Nanobody variants against a Streptomycetaceae cupin

The target is a cupin from Streptomycetaceae, possibly one domain of the protein: MHVKTATGDELIRKNGCDIRQLYPWDGVVTPPWNSTLCSIRPTESSTPHGHDTDETFIFVSGRGRARVADEERDVVPGDVIYIPHGTDHIVTNVSADEPLTFVSIYWLQPAQ

The starting nanobody, numbered sequentially like the target: EVQLVESGGRLVRTGGSLRLSCAASGLTSSTYQMSWFRQAPGKEREVVADIEYPRGLFWHADFVKGRFTISRDNAKNTVYLQMNSLKPEDTAVYYCARLTNSASGRRAHWGQGTQVTVSS

Backbone model:
């Protein structure tokens, strides 16, 4: 069993988020995708951007609003959104006092 | 031991260009990220750009998009930051970092930093 504990991890401020790396996992496994745990501080938003990667967010705690291209909706824990590559997106924490957290998984499209 | 040595920081005028270099030695992991961070007086250290090994995925912060470009030369184990159209707001100490994600958490190795000063 390989275990990575939450204590002692350095967070990086990136894209308007506090980010904790999950995968790749050096010395353990490098899957064909990357993953981070993202946290948005109360009332803040991620920065608007698009990526060359496909991306999915799995919401873990808090409450928010997601905009993907010109579509927008509320998001709650357990929700999953898919963001096609090259698509602008913003996630906003609508809480005044709790962080919004979600797992991001992103990958390059396989050559076809 | 991993060692990172930055160079290229200096005083330039607004609208000028610089190229920062980060020479790396002692790299033993096959999967890691090289990043440029900056820290202005009284502000948090913030990521400017990164590039992932081995696949070469890269990213630039919105506040430098279109002006700065991260690149690498694998033969020299060197990462660059090309900085164009410099503004006074870009004045900071720029740090090179190598980030790995291990069982004990994310590990960061930092260079000593290089000062970039942009005058009006």
């Amino acid at each position: 069993m390989h275990v990575k504990t939450a204590t002692g991890d350095e967070l990086i401020r990136k894209n308007g988020c506090d980010i904790r790396q999950l995968y790749p996992w050096d010395g353990v496994v490098t899957p064909p995708w990357n993953s981070t745990l993202c946290s948005i501080r109360p009332t803040e938003s991620s920065t608007p951007h698009g990526h060359d990667t496909d991306e999915t967010f799995i919401f873990v705690s808090g409450r928010g609003r997601a905009r993907v291209a010109d579509e927008e909706r509320d998001v709650v824990p357990g929700d999953v959104i898919y963001i096609p590559h090259g698509t602008d997106h913003i996630v906003t924490n609508v809480s005044a006092d709790e962080p919004l957290t979600f797992v991001s998984i992103y990958w390059l499209q396989p050559a076809q | 031991e991993v060692q990172l040595v930055e160079s290229g920081g200096r005083l330039v005028r607004t609208g000028g260009s610089l190229r920062l270099s980060c020479a790396a030695s002692g790299l033993t992991s096959s999967t890691y990220q090289m990043s440029w961070f900056r820290q202005a007086p009284g502000k948090e250290r913030e990521v400017v750009a990164d590039i992932e090994y081995p696949r070469g995925l890269f990213w630039h912060a919105d506040f430098v998009k279109g002006r700065f470009t991260i690149s690498r030369d694998n033969a020299k184990n060197t990462v660059y930051l090309q900085m164009n159209s410099l503004k006074p707001e870009d004045t900071a100490v720029y740090y090179c970092a190598r980030l790995t994600n291990s069982a004990s958490g994310r590990r960061a190795h930092w260079g000593q930093g290089t000062q970039v000063t942009v005058s009006s």

Every structure described here, and every gain, loss or neutral effect, is computed rather than measured.

1. With the starting nanobody as the baseline, the first variant has valine in place of Ala103, a CDR3 residue that only grazes the target's Val3, Lys4 and Trp25. Predicted binding is about the same, so alanine stays. Valine also brushes target Val28, but its contacts are probably all too light to matter.

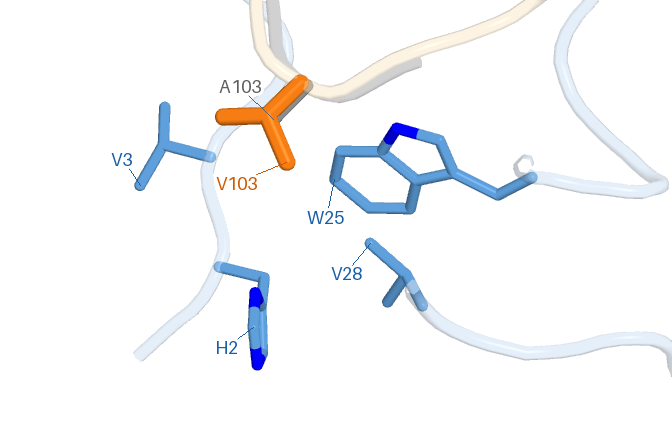
Valine (orange) in place of Ala103 (gray), with target His2, Val3, Trp25 and Val28 in blue. Each close-up shows one of several predicted models, with close polar atoms joined by dashes; the text counts only contacts that most of the models share.

2. Next is tyrosine in place of Gly105 in CDR3, where glycine makes faint contact with target Lys4 and Asp9. Predicted affinity is essentially unchanged, and glycine is kept. The ring rests against Asp9, so there is room for it, though a charged surface residue may offer an aromatic group little reward.

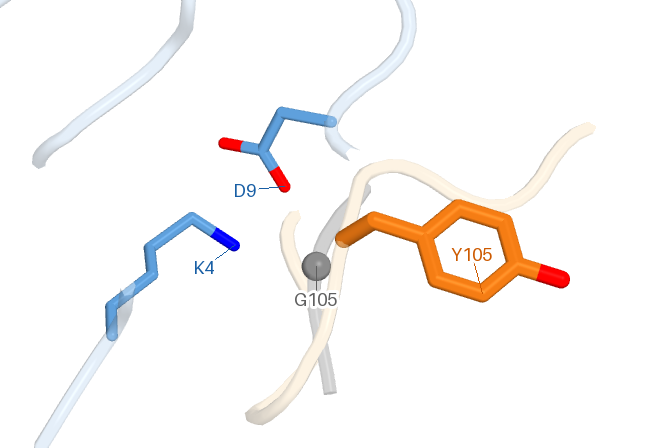
Tyrosine in place of Gly105, with target Lys4 and Asp9.

3. This variant puts valine in place of Asn101. The CDR3 asparagine hydrogen-bonds to the target's Lys4 and to the backbone of Leu22 and Pro24, lies against Gln21, and pairs main chain to main chain with Asp26. The predicted loss is large, and the change is dropped. The complex cannot be modelled reliably, but valine has no polar side-chain atoms and presumably cannot sustain that network.

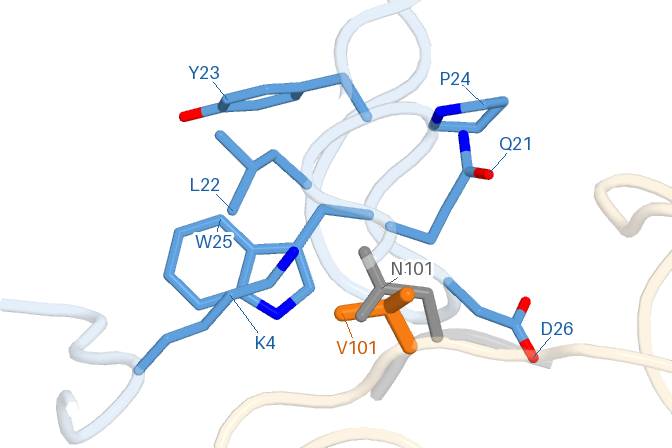
Valine in place of Asn101, with target Lys4 and the stretch from Gln21 to Asp26.

4. Tyrosine goes in place of Ala108, a CDR3 residue with no consistent target contact in the baseline. The variant comes out behind in the prediction, so alanine remains. Its placement on the target is too uncertain to show why; a bulky ring might disturb the loop or crowd the interface.

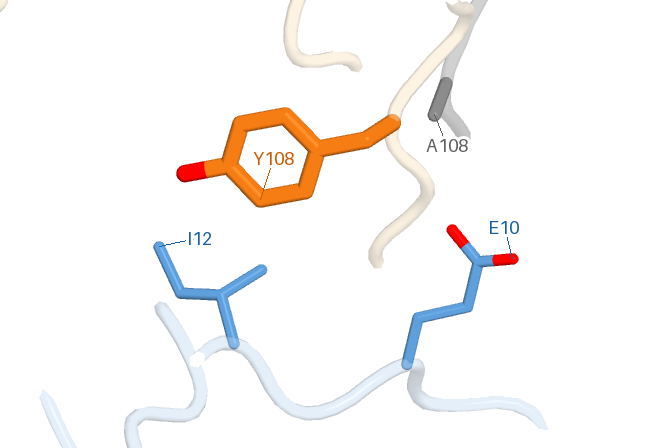
Tyrosine in place of Ala108, with target Glu10 and Ile12.

5. In CDR2, the change is isoleucine in place of Leu57, which sits against target Thr53 and Leu108. Predicted binding is stronger, and this variant becomes the baseline. Isoleucine keeps those partners and adds the target's Tyr106. Elsewhere, binder Thr31 gains a hydrogen bond to target Asp26, and binder Trp59 meets target His49. Since the two side chains are isomers, shape is the likely explanation: branching closer to the backbone seems to fit this largely nonpolar patch better.

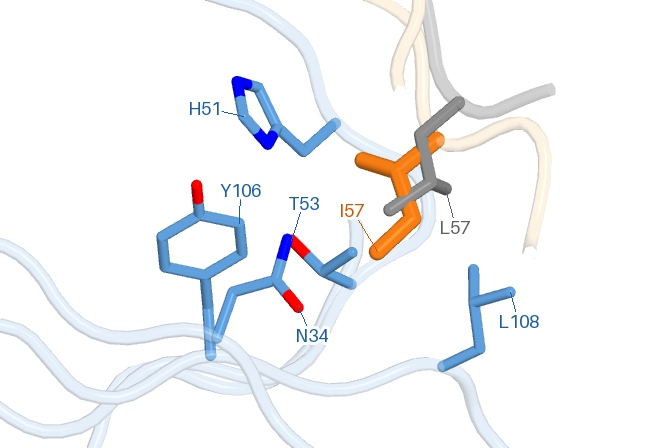
Isoleucine in place of Leu57, with target Asn34, His51, Thr53, Tyr106 and Leu108.

6. CDR1 receives glycine in place of Ser29, which hydrogen-bonds to target Asp26. The prediction is level with the baseline, and serine stays. Glycine only skims Asp26, while binder Glu52 now leans on and hydrogen-bonds to target Tyr106. Either the serine's bond is worth little or the new contacts make up for it.

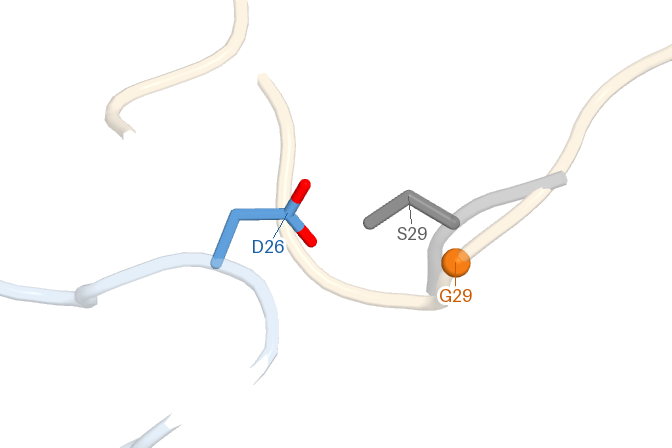
Glycine in place of Ser29, with target Asp26.

7. Back in CDR3, histidine is tried in place of Gly105, which lightly contacts target Lys4 and Asp9. Predicted affinity decreases, and glycine is retained. Histidine settles against target Gly8, whereas the tyrosine tolerated on the earlier baseline lay against Asp9. Bulk alone is therefore an unlikely cause, and the ring's position or polarity may matter more.

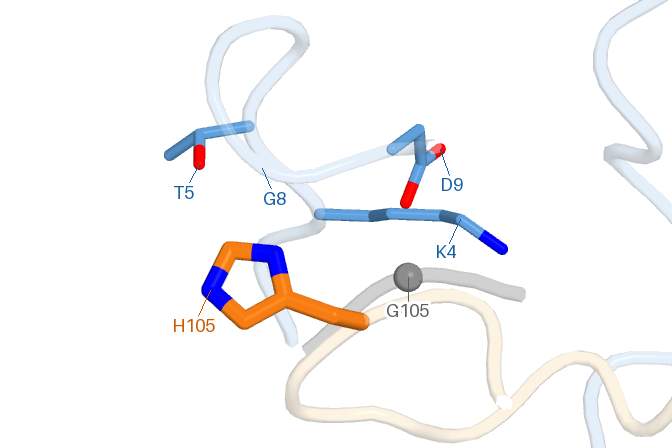
Histidine in place of Gly105, with target Lys4, Thr5, Gly8 and Asp9.

8. Here the binder has asparagine in place of Thr31, a CDR1 residue that touches target Pro24 and Thr30 and hydrogen-bonds to Asp26. Predicted binding holds steady, so the baseline stands. Asparagine contacts the same residues and moves its hydrogen bond to Thr30, suggesting that either small polar side chain can serve.

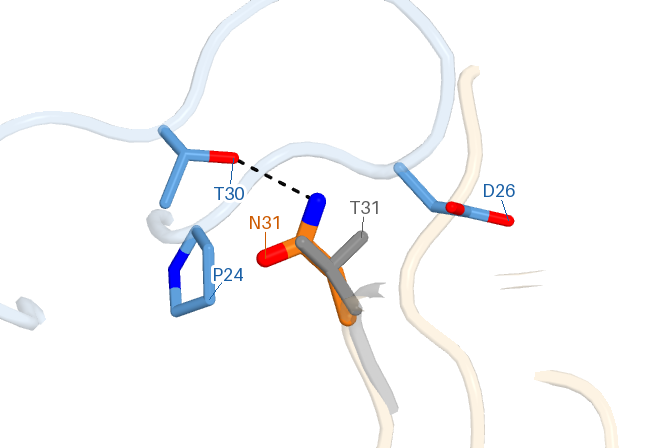
Asparagine in place of Thr31, with target Pro24, Asp26 and Thr30.

9. The next change is isoleucine in place of Glu52 in CDR2. In the baseline, this glutamate makes only glancing contact with target Pro24 and Asn34. Predicted binding is weaker, and glutamate stays. Isoleucine does reach target Tyr106, but binder Ser29 loses its bond to target Asp26, and binder Thr31 comes away from target Pro24 and Thr30. A branched, nonpolar residue here may shift the binder at CDR1's expense.

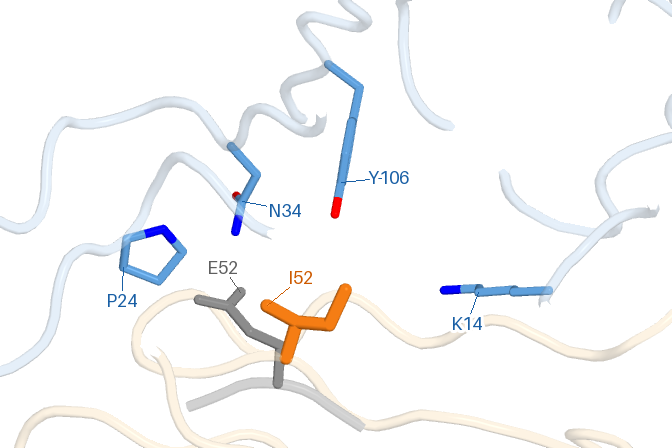
Isoleucine in place of Glu52, with target Lys14, Pro24, Asn34 and Tyr106.

10. Arginine goes in place of Trp59, the CDR2 residue that lies across target Lys14, Asn15, His49 and His51 and hydrogen-bonds to Asn15. Predicted affinity decreases sharply, and tryptophan is kept. Arginine finds no lasting partner, and the nanobody docks differently. The broad indole ring probably helps set the binding orientation, and a positive charge may also be unwelcome near Lys14.

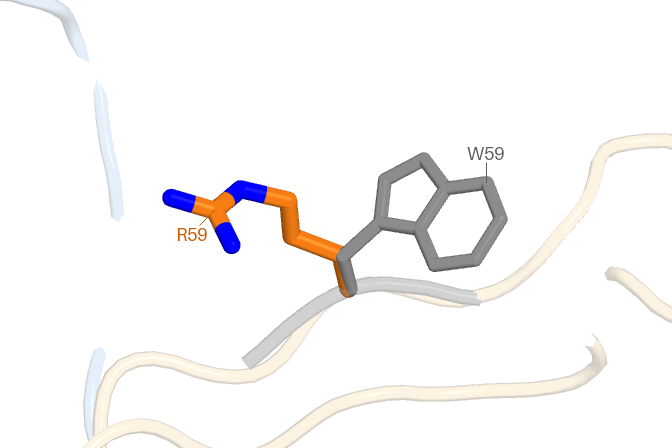
Arginine in place of Trp59, with the old binder laid onto the new pose and no target residue near enough to draw.

11. This variant carries threonine in place of Arg55. The CDR2 arginine hydrogen-bonds to the target's Asn34 and Pro31 backbone and rests on Pro32. The result is a predicted loss, so the change is set aside. Threonine just brushes target Asn34 and Leu108 and is probably too short to replace those interactions. New contacts from binder Glu52 to target Tyr106 and from binder Phe58 to target His51 do not compensate.

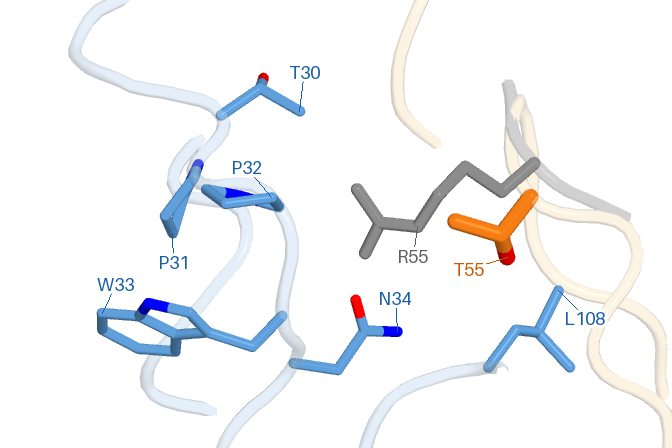
Threonine in place of Arg55, with target Thr30 through Asn34 and Leu108.

12. CDR3 takes tyrosine in place of Ser102, whose backbone hydrogen-bonds to target Lys4. The variant comes out far behind in the prediction, and serine remains. Tyrosine lies against target Asp26, the Lys4 bond disappears, and binder Trp59 loses touch with target His49. These differences hardly explain so large an effect, though a big ring may strain the loop next to binder Asn101.

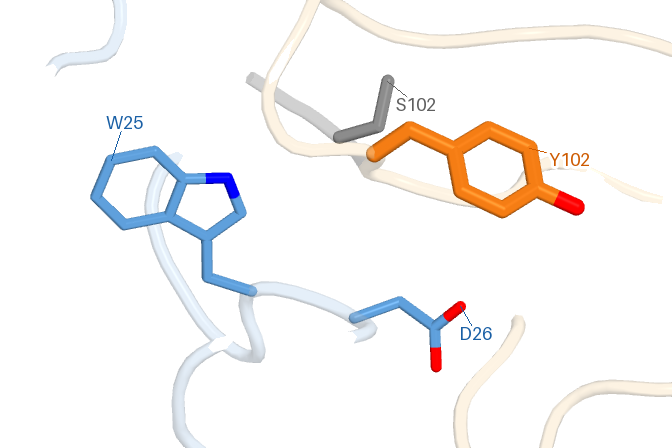
Tyrosine in place of Ser102, with target Trp25 and Asp26.

13. Glutamine is tried in place of Arg55, the CDR2 contact for target Pro31, Pro32 and Asn34. Predicted affinity is about equal to the baseline's, and arginine stays. Glutamine gives up the prolines but keeps the hydrogen bond to Asn34, while binder Pro54 meets target Thr30 and binder Glu52 engages target Tyr106. Taken with the threonine result, this suggests that reach and polarity matter more here than positive charge.

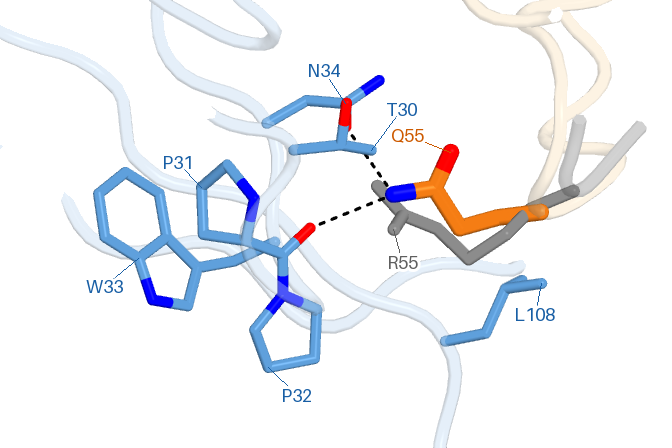
Glutamine in place of Arg55, with target Thr30 through Asn34 and Leu108.

14. The binder now gets tyrosine in place of Arg106 in CDR3. The arginine touches target Ile12 and bonds through its backbone to target Asp9. Predicted affinity increases, and the change joins Ile57 in the baseline. The tyrosine keeps those interactions, fits against target Asp9, Arg20 and Gln21, and adds a main-chain bond with target Glu10. A neutral ring plausibly fills this site better than a flexible cation near Arg20. Elsewhere, binder Gln33 bonds to target Gln21, and binder Glu52 to the target's own Tyr106. The binder's Ser102 and Trp59 let go of target Lys4 and His49, respectively, so those contacts appear dispensable.

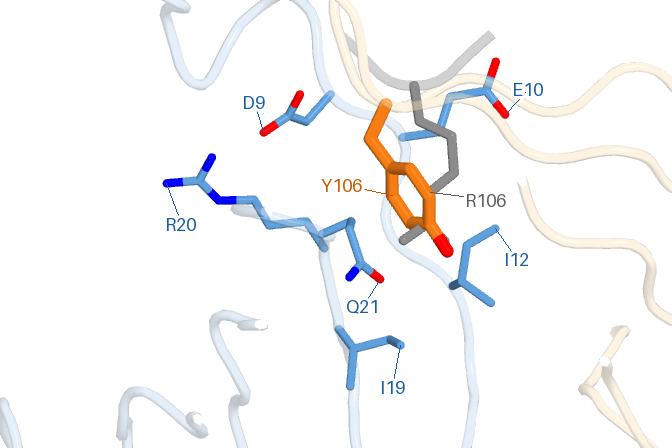
Tyrosine in place of Arg106, with target Asp9, Glu10, Ile12, Ile19, Arg20 and Gln21.

15. At the same binder position comes leucine in place of Tyr106, which contacts target Asp9, Glu10, Ile12, Arg20 and Gln21. Predicted binding is much weaker, so tyrosine is retained. Leucine preserves the backbone bonds and the Ile12 contact but no longer lies against Asp9, Arg20 or Gln21. The binder's Ser29 and Thr31 also lose their bonds to target Asp26. Hydrophobicity alone seems insufficient, and the site probably rewards tyrosine's length and flat face.

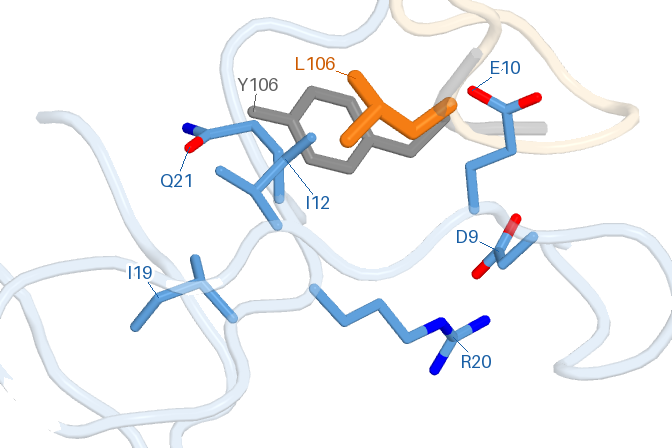
Leucine in place of binder Tyr106, with target Asp9, Glu10, Ile12, Ile19, Arg20 and Gln21.

16. In CDR1, threonine goes in place of Gln33, which hydrogen-bonds to target Gln21. This gives a predicted gain, and Thr33 is carried forward with Ile57 and Tyr106. Threonine scarcely reaches Gln21. Binder Trp59 regains target His49, while binder Arg55 loses its bond to target Asn34 and binder Asn101 loses one to the Gln21 backbone. The contacts do not explain the gain, though a shorter side chain may let the neighbouring loops settle more comfortably.

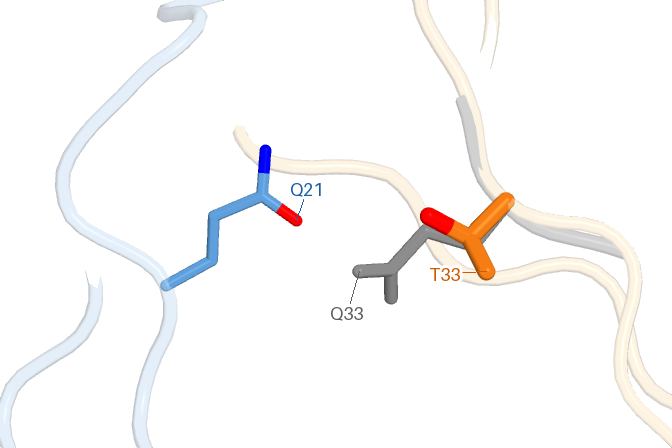
Threonine in place of Gln33, with target Gln21.

17. Another CDR3 variant has methionine in place of Ala103, which sits at the fringe of target Lys4 and Trp25. The predicted effect is neutral, and alanine stays. Methionine extends to target His2 and Val28, and binder Arg55 recovers its bond to target Asn34. As with valine, extra contact here brings no benefit, perhaps because the position remains exposed to solvent.

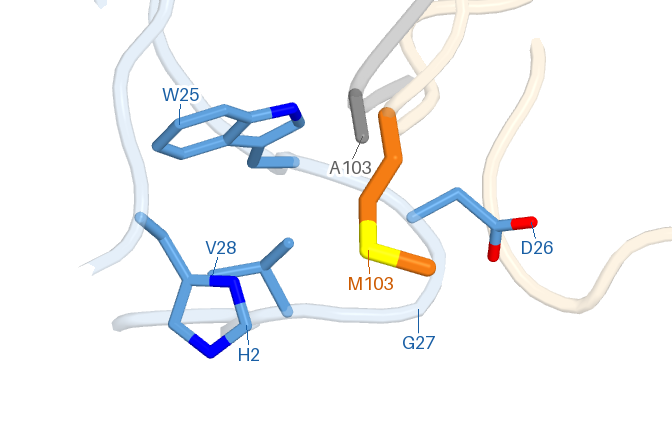
Methionine in place of Ala103, with target His2 and Trp25 through Val28.

18. CDR2 receives threonine in place of Ile57, which nestles against target Thr53, Tyr106 and Leu108. The variant falls behind in the prediction, and isoleucine is kept. Threonine retains only a faint contact with Leu108, and binder Glu52 loses both its salt bridge to target Lys14 and its packing against target Tyr106. Threonine branches as isoleucine does, so the patch apparently needs nonpolar bulk as well as that shape.

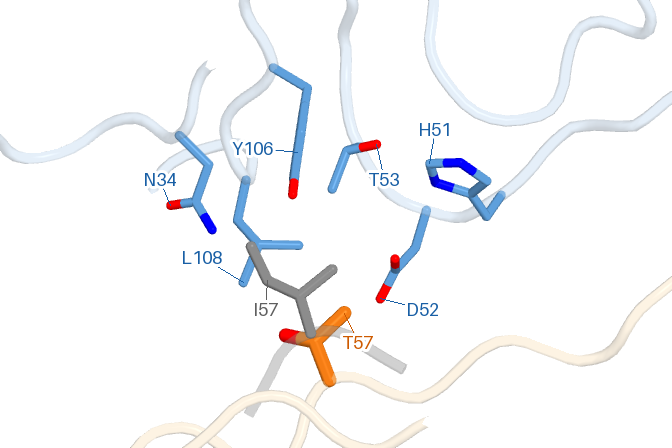
Threonine in place of Ile57, with target Asn34, His51, Asp52, Thr53, Tyr106 and Leu108.

19. Phenylalanine goes in place of Leu99, a CDR3 residue that rests on target Ile12. Predicted binding is weaker, and leucine remains. The ring still contacts Ile12, but the binder's framework loosens: Phe37 leaves Ile12, Glu46 leaves target Arg13, and Val47 loses its main-chain bond to Arg13. The larger residue probably props the framework away from this target strand.

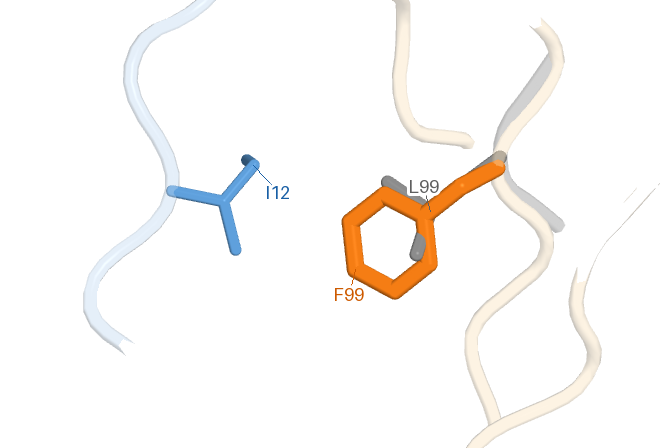
Phenylalanine in place of Leu99, with target Ile12.

The best design is variant 16, whose predicted binding is far stronger than the starting nanobody's. It has threonine in place of Gln33, isoleucine in place of Leu57 and tyrosine in place of Arg106.

Its sequence is: EVQLVESGGRLVRTGGSLRLSCAASGLTSSTYTMSWFRQAPGKEREVVADIEYPRGIFWHADFVKGRFTISRDNAKNTVYLQMNSLKPEDTAVYYCARLTNSASGYRAHWGQGTQVTVSS

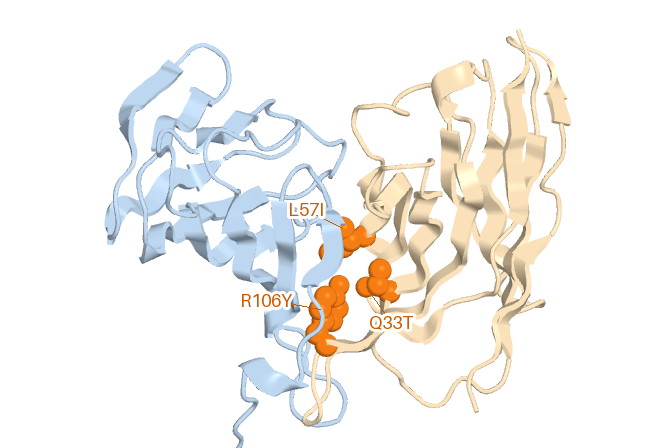
The whole final complex, with the target pale blue, the binder pale orange, and binder Thr33, Ile57 and Tyr106 as orange spheres.

For this target, the predictions favor a CDR3 with a compact hydrogen-bonding residue, Asn101, facing the target backbone from Leu22 to Asp26, and an aromatic one, Tyr106, spanning target Asp9, Ile12, Arg20 and Gln21. In CDR2 they favor the broad ring of Trp59 over target Lys14 and Asn15, and the branched, nonpolar Ile57 against target Thr53, Tyr106 and Leu108. Binder position 55 does better with a long polar side chain, although its bond to target Asn34 is not essential, and position 33 prefers threonine to glutamine.

The target strand from Ile12 to Lys14 also appears to carry much of the interface. In the final model, binder Phe37 and Leu99 cover Ile12, binder Val47 pairs with the backbone of Arg13, and the binder's acidic Asp50 and Glu52 form salt bridges with Lys14.

The changes tried at binder positions 29, 31 and 103 make little predicted difference, and position 105 accepts tyrosine but fares worse with histidine. The predictions argue against aromatic bulk at 99, 102 and 108, short threonine at 55 or 57, aliphatic replacements at 52, 101 or 106, and arginine in place of Trp59.